The target was a bacterial helix-turn-helix protein, a member of a fold family well known for binding DNA. Its site was a largely polar surface, running from a long helix near the N-terminus, through a loop, and onto the helices beyond. The binder was an antibody Fv, with VH and VL each numbered sequentially along the chain.

Target sequence: MDKKEKIKQDFGSHLQKLRVSKDLSIRKLASRSNLEYSQVQRIEQGKVNITLSTIHALAEGLEISTAELFTY

Starting design: VH: QVQLVQSGAEVKKPGASVKVSCKASGYISPNSLLSWVRQAPGQGLEWMGVILLGEKPKYAQKLQGRVTMTTDTSTSTAYMELRSLRSDDTAVYYCARQYKGNLDVWGQGTTVTVSS VL: DIQMTQSPSSLSASVGDRVTITCRASEDIDSVLSWYQQKPGKAPKLLIYAADDLETGVPSRFSGSGSGTDFTLTISSLQPEDFATYYCQQDDKWITFGQGTKLEIK

This is the structural model for those sequences.
């Protein structure tokens, strides 16, 4: 089992859960986060090792703390 | 590995309700979502809604008001209740785990027949 | 809601044939597209996610392509076990499925 892959997959699934809970499409979250549609898509699919600035952008788009983004 | 085992077939009259269970065995990530999907005889797949652990479920618009999805974490079991049944609710009902944006694990299906 | 339109609705093919099935989304969904295989009496099985990524254990004769609104599933050399119904699925906000494509033996 690849630990890096599991980290990305678990984060991606958590992001999807939070987004869906807030009634946001991938397109809407990307817009609110000032990210590209494809960036949010690939993050949710566990394909990306995201940057610190992207973490903050997602938290802003979801209107939650960065801490809540990693509470899982 | 995760397995989803559903309750057995049901025969109902129009106007009744049905409650289908979906029991998970094995590890379920708290980041997993559980969707319900149905398939009428000879027809395609229709998404019904999703359970979000720790959050309110989300339902397909055409079923809003007739469907309730719940969980019992002590038994690792999810439930889907469909009320005011009509003949066009006759279908196989599936639960499916959503992880990494994909429905990667499916239950075996529960046949619900609604006939007068 | 985003509508998914598959074509053809059915096709007949022989073992060894190259088969292509298409799926069109009513809106741009980038690559948020999955393909499922379903055999009679069985639950669907995930084949491809993210438009072109093979799920673990899926034979390499299956491939996906496309982005935006137009997507294809290709089986490069059809095998007897590939006769089934195939569904595309999008997941931008709410899940919707295509109506299915039934692949039959000629």
């Amino acid at each position: 089992m690849d630990k890096k892959e599991k980290i990305k997959q678990d984060f991606g699934s958590h992001l999807q859960k939070l987004r869906v809970s807030k009634d946001l499409s991938i397109r809407k979250l990307a817009s609110r986060s000032n990210l590209e549609y494809s960036q949010v898509q690939r993050i949710e699919q566990g394909k990306v090792n995201i940057t610190l600035s992207t973490i903050h952008a997602l938290a802003e788009g979801l209107e939650i703390s960065t801490a809540e983004l990693f509470t899982y | 590995q995760v397995q989803l085992v559903q309750s057995g077939a049901e025969v109902k009259k129009p106007g009744a309700s049905v409650k289908v269970s979906c029991k998970a065995s094995g590890y379920i990530s708290p980041n997993s979502l559980l969707s319900w999907v149905r398939q009428a005889p000879g027809q395609g797949l229709e998404w019904m809604g999703v359970i979000l652990l720790g959050e309110k479920p989300k339902y397909a618009q055409k079923l809003q008001g007739r469907v309730t999805m719940t969980t019992d974490t002590s038994t690792s079991t999810a439930y889907m209740e469909l009320r005011s049944l009509r003949s066009d609710d006759t279908a196989v009902y599936y639960c499916a785990r959503q992880y990494k944006g994909n429905l990667d694990v499916w239950g075996q299906g529960t046949t619900v027949t609604v006939s007068s | 809601d985003i509508q998914m339109t598959q074509s053809p609705s059915s096709l007949s093919a022989s073992v060894g044939d190259r088969v292509t099935i298409t799926c069109r989304a009513s809106e741009d969904i980038d690559s948020v597209l999955s393909w499922y295989q379903q055999k009679p009496g069985k639950a669907p099985k995930l084949l491809i996610y993210a438009a072109d990524d093979l799920e673990t254990g899926v034979p390499s004769r299956f491939s996906g392509s496309g982005s935006g609104t137009d997507f294809t599933l290709t089986i490069s050399s059809l095998q007897p076990e590939d006769f089934a119904t195939y569904y595309c699925q999008q997941d931008d906000k709410w899940i919707t499925f295509g109506q299915g494509t039934k692949l039959e033996i000629k």

At the start, VH lay mainly along the long helix, while VL covered the target's Ser25 to Arg27 and reached Tyr37 and Gln41. All structures and changes in binding described here came from computer predictions, with nothing measured at the bench.

## Round 1: CDR-H1 and the VL framework

VH Asn31Asp with VL Tyr49Val gave a large predicted loss. VH Asn31 had hydrogen-bonded to the target's His14 and Asp10 backbone and rested against Tyr72, while VL Tyr49 only grazed the target's Lys47. The variant could not be placed reliably. A carboxylate near the target's Asp10 may have been repelled, though the framework swap could also have mattered.

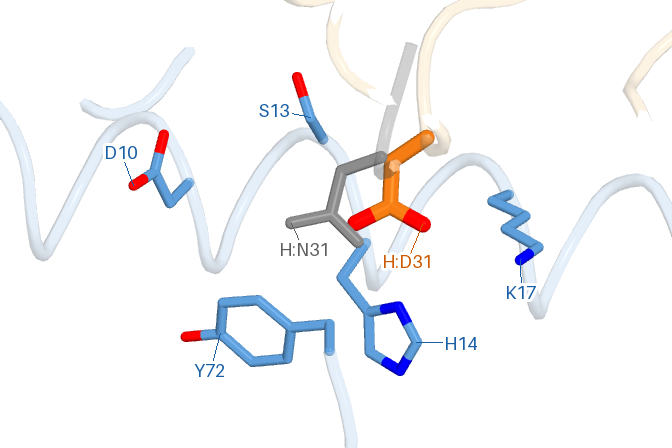
VH Asn31Asp near the target's Asp10, His14 and Tyr72, with the old side chain gray, the new one orange and target residues blue. Dashes in these pictures mark polar contacts in a single prediction; the text counts only contacts that most of the models share.

## Round 2: CDR-H1 and CDR-H2

VH Pro30Val and VH Leu53Val together ranked worse. Both original residues had hydrogen-bonded through their backbones to the target's Lys17, and no dependable pose emerged afterward. Valine has the same backbone carbonyl, so altered loop shape was a plausible cause.

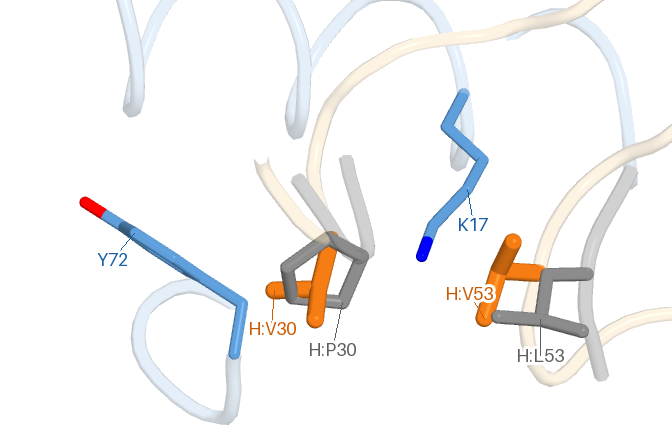
VH Pro30Val and Leu53Val beside the target's Lys17 and Tyr72.

## Round 3: CDR-H1 and CDR-L3

With VH Asn31His and VL Asp92Asn, predicted affinity decreased sharply. VL Asp92 had bonded to the target's Tyr37 and to the backbone of Ile26 and Arg27. Asparagine removed its charge, while histidine added bulk at the VH position facing the target's His14. The binding mode became uncertain, and neither swap could be singled out.

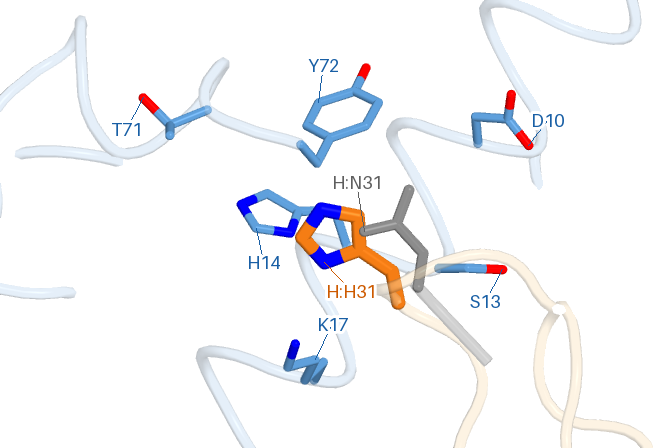
VH Asn31His, laid onto the earlier pose, near the target's Asp10, His14 and Tyr72.

## Round 4: VL positions 31 and 91

VL Ser31Lys plus VL Asp91Asn was predicted to be strongly deleterious. VL Ser31 had used its backbone to bond with the target's Gln41, and VL Asp91 had bonded to the target's Gln16. Neutralizing the aspartate might have weakened that bond, but without a trustworthy pose this remained conjecture. The starting design stayed in place.

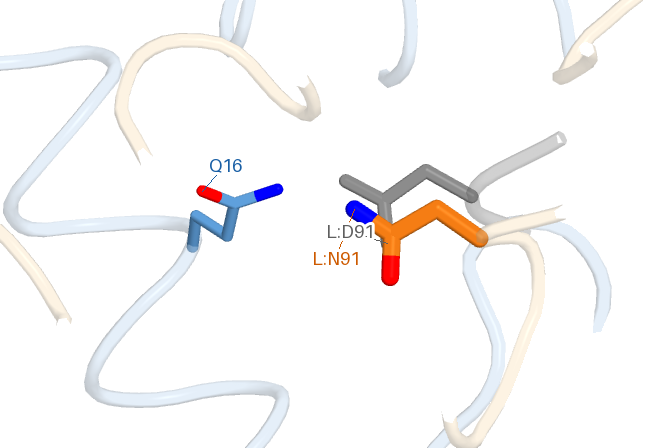
VL Asp91Asn beside the target's Gln16.

## Round 5: VL positions 31 and 92

Pairing VL Ser31Lys with VL Asp92Glu produced a large predicted gain. The lysine kept the backbone bond to the target's Gln41. The glutamate preserved the aspartate's hydrogen bonds, settled against the target's Ser25, Ile26 and Tyr37, and formed a salt bridge with Arg27.

Its extra methylene plausibly supplied both reach and packing surface, although the swaps were not tested separately. Lysine at VL 31 was evidently tolerable, which cast suspicion on Asp91Asn in the previous round. Both new residues entered the working design.

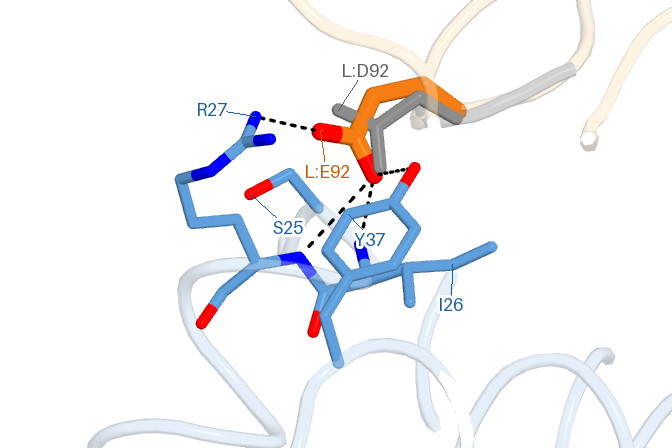
VL Asp92Glu among the target's Ser25, Ile26, Arg27 and Tyr37.

## Round 6: Phenylalanine in CDR-H3

VH Tyr99Phe was predicted to be neutral. The ring still lay against the target's Gln9 and Ser13, but the hydrogen bond to Asp10 left with the hydroxyl. Elsewhere, VH Lys100 lost its backbone bond to the target's Ser13, and VL Glu27 and Glu92 lost their salt bridges to the target's Arg27. These links therefore seemed dispensable. The working design kept tyrosine.

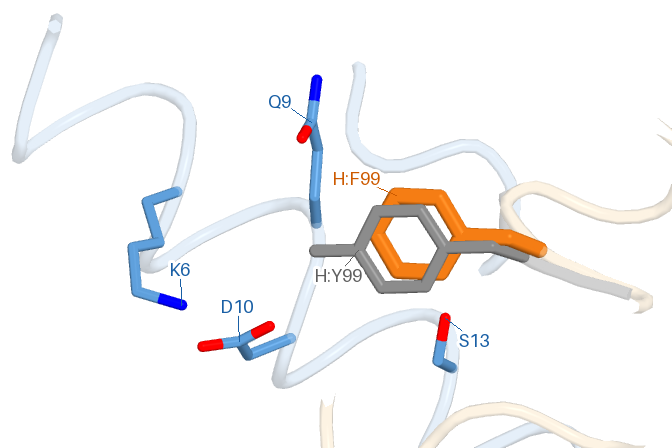
VH Tyr99Phe near the target's Gln9, Asp10 and Ser13.

## Round 7: Serine in CDR-H3

VH Tyr99Ser brought a predicted loss. Serine hydrogen-bonded to the target's Ser13, but gave up the packing on Gln9 and Ser13 and the bond to Asp10. The losses elsewhere matched those with phenylalanine, suggesting that the ring's contact with the helix was what counted.

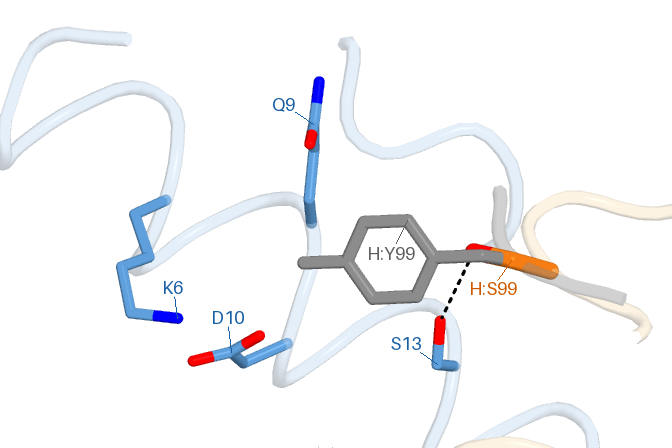
VH Tyr99Ser near the target's Gln9, Asp10 and Ser13.

## Round 8: CDR-H3 and CDR-L3

VH Gln98Lys combined with VL Glu92Asp ranked far worse, and the complex could not be modelled with confidence. VH Gln98 had only brushed the target's Gln16. Shortening VL Glu92 may have undone its packing around the target's Ile26, but the added VH charge could also have been responsible.

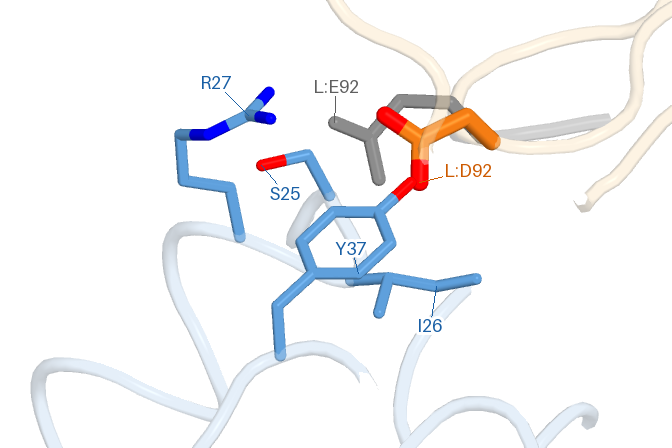
VL Glu92Asp, laid onto the earlier pose, beside the target's Ile26, Arg27 and Tyr37.

## Round 9: Asparagine in CDR-L3

On its own, VL Glu92Asn caused a steep decrease in predicted affinity. No reliable pose remained to inspect. Being shorter and uncharged, asparagine was probably less able to accept the hydrogen bonds that glutamate had taken from the backbone of the target's Ile26 and Arg27.

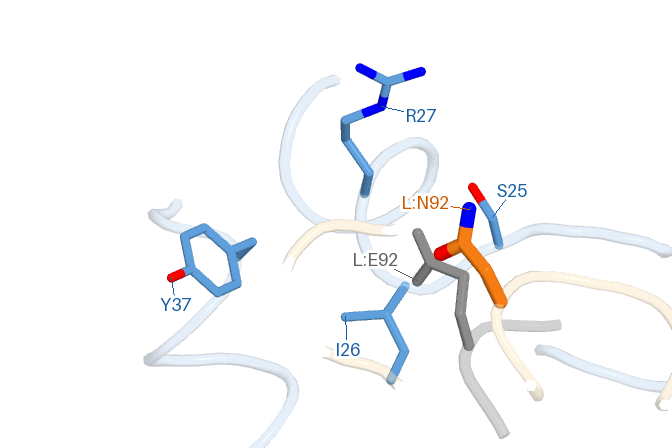
VL Glu92Asn beside the target's Ile26, Arg27 and Tyr37.

## Round 10: Leucine in CDR-H3

Predicted affinity increased with VH Gly101Leu. Glycine had scarcely reached the target's Gln16 and Glu44, whereas leucine packed against both and against Gln45. Such polar residues have methylene groups that a hydrophobic side chain can cover, so leucine likely filled unused space.

VH Tyr27 also gained packing and a hydrogen bond with the target's Lys6, while the VH Lys100 backbone bond and VL Glu27 salt bridge disappeared. The leucine joined the working design.

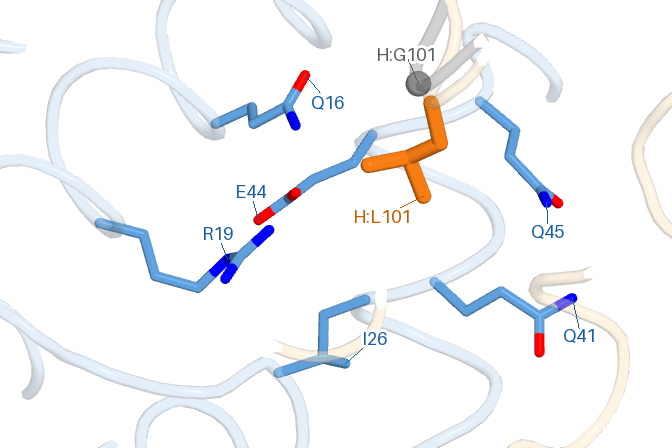
VH Gly101Leu among the target's Gln16, Glu44 and Gln45.

## Round 11: CDR-H2 and CDR-L1

VH Val50Ile with VL Asp28Arg left the ranking essentially unchanged. Isoleucine, like valine, only skimmed the target's Val20. VL 28 still bonded to the target's Arg27 through its backbone, which may explain why reversing its charge was tolerated. Neither swap was kept.

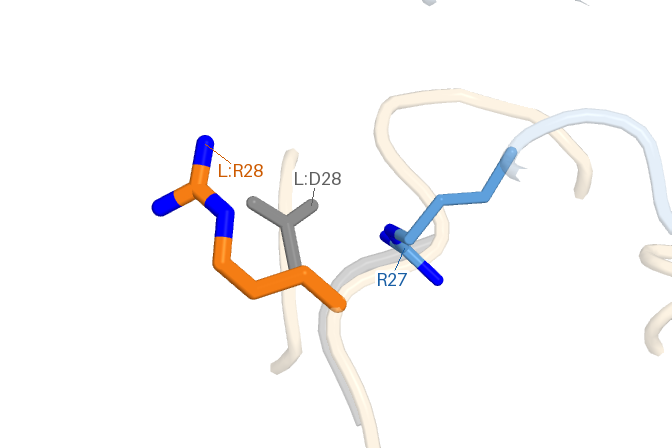
VL Asp28Arg beside the target's Arg27.

## Round 12: Histidine in CDR-L3

VL Glu92His was predicted to be highly deleterious. Histidine retained the bonds made by its own backbone, packed against the target's Ser25, Ile26, Arg27 and Tyr37, and bonded to Tyr37. VL Glu27 even regained its salt bridge. Missing, however, were the side-chain bonds to the backbone of the target's Ile26 and Arg27. Packing apparently could not replace a carboxylate there.

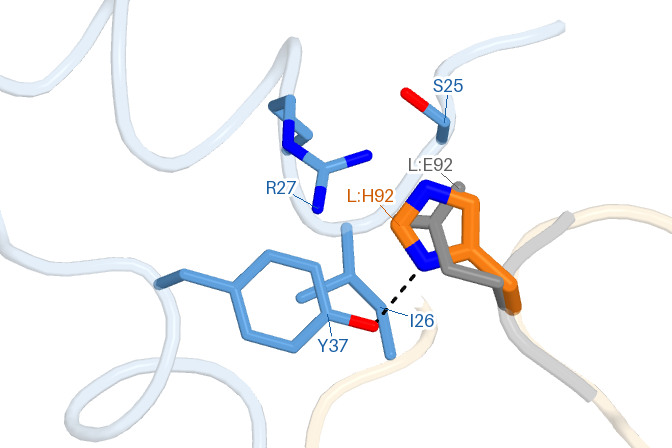
VL Glu92His among the target's Ser25, Ile26, Arg27 and Tyr37.

## Round 13: CDR-H2 and CDR-L3

A large predicted loss followed VH Glu55Thr and VL Lys93Asn. Threonine preserved the packing on the target's Ser21. VL Lys93 had stretched along the target's Asp23, Leu24 and Ser25 and bonded to the Asp23 backbone, but asparagine reached only Ser25.

That made the VL swap the likelier cause, although it was not isolated. Several VH contacts also shifted, with Ser29 losing its bond to the target's Asp10.

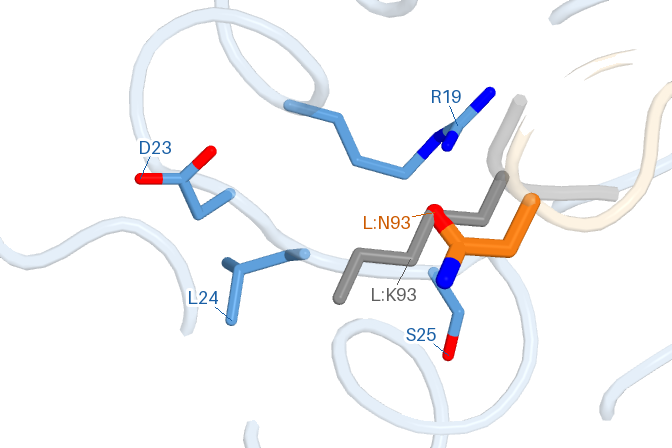
VL Lys93Asn beside the target's Asp23, Leu24 and Ser25.

## Round 14: CDR-L1 and CDR-L2

The variant carrying VL Val32Pro and VL Asp53Tyr ranked much worse. Proline still met the target's Tyr37 and Gln41 but no longer Ile26. Tyrosine gave up the aspartate's salt bridge to the target's Lys47 and found no lasting partner. VH also lost contacts with the target's Lys6 and Asp10. Either swap, or both, could have been to blame.

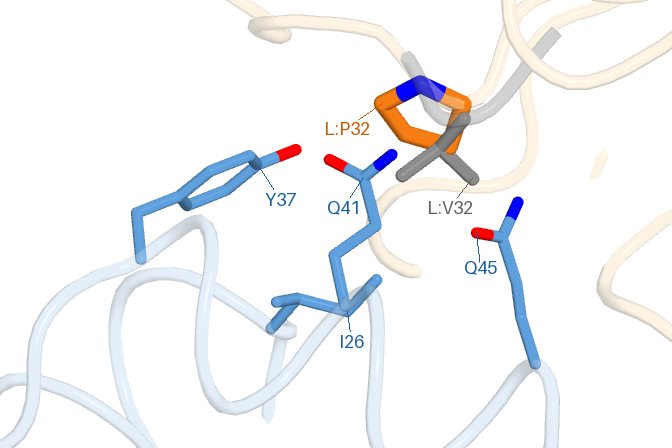
VL Val32Pro near the target's Ile26, Tyr37 and Gln41.

## Round 15: Arginine in CDR-L3

VL Glu92Arg led to a large predicted loss and left the pose unresolved. It put a bulky, positive hydrogen-bond donor where glutamate had accepted bonds from the target's backbone, next to the target's own Arg27. The chemistry was probably mismatched in both charge and bonding.

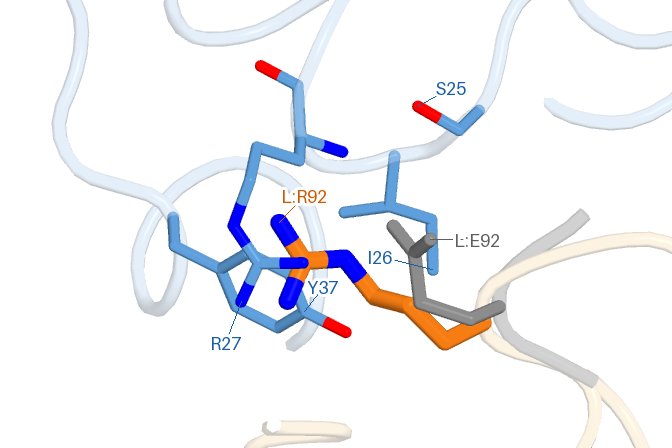
VL Glu92Arg, laid onto the earlier pose, beside the target's Ile26, Arg27 and Tyr37.

## Round 16: VH positions 33 and 53

VH Leu33Gln and VH Leu53Glu were together predicted to make little difference. Glutamine stayed against the target's Lys17 but left Gln16, and glutamate kept the backbone bond to Lys17 without forming a salt bridge. VH Asn31 lost its bond to the target's His14 and gained packing on Asp10. These changes appeared to be tolerated, and the working design stood.

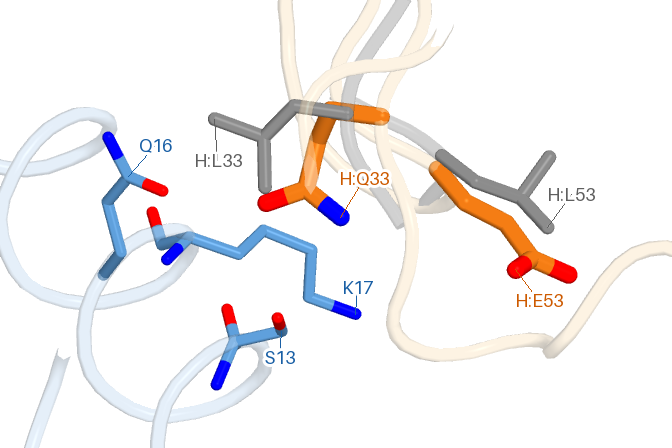
VH Leu33Gln and Leu53Glu near the target's Ser13, Gln16 and Lys17.

## What the predictions favored

The best design was the one from round 10, carrying VL Ser31Lys, VL Asp92Glu and VH Gly101Leu. It ranked far better than the start, with a confidently predicted interface.

Final design: VH: QVQLVQSGAEVKKPGASVKVSCKASGYISPNSLLSWVRQAPGQGLEWMGVILLGEKPKYAQKLQGRVTMTTDTSTSTAYMELRSLRSDDTAVYYCARQYKLNLDVWGQGTTVTVSS VL: DIQMTQSPSSLSASVGDRVTITCRASEDIDKVLSWYQQKPGKAPKLLIYAADDLETGVPSRFSGSGSGTDFTLTISSLQPEDFATYYCQQDEKWITFGQGTKLEIK

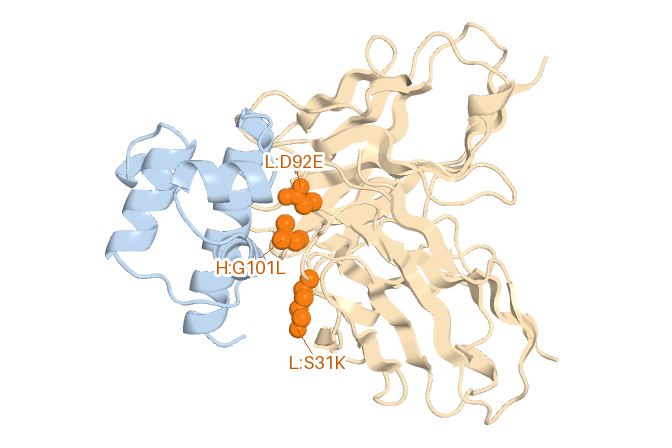
The whole final complex, with the target pale blue, the binder pale orange and side chains that differ from the start as orange spheres.

Above all, the predictions favored glutamate at VL 92, apparently for its bonds to the backbone of the target's Ile26 and Arg27. Asparagine, histidine and arginine there each brought large predicted losses. In CDR-H3, they favored an aromatic ring at VH 99, against the target's Gln9 and Ser13, and a leucine at VH 101, against Gln16, Glu44 and Gln45.

Paired swaps argued more tentatively for keeping VH Asn31 by the target's His14, VL Asp91 by Gln16, VL Lys93 along the Asp23 loop, VL Val32 against Ile26 and VL Asp53 opposite Lys47. VL 28 and VL 31, which bonded through their backbones, had more freedom. Overall, the predictions favored filling spare room along the helices, and disfavored removing the VH 99 ring or the carboxylate facing the target's backbone.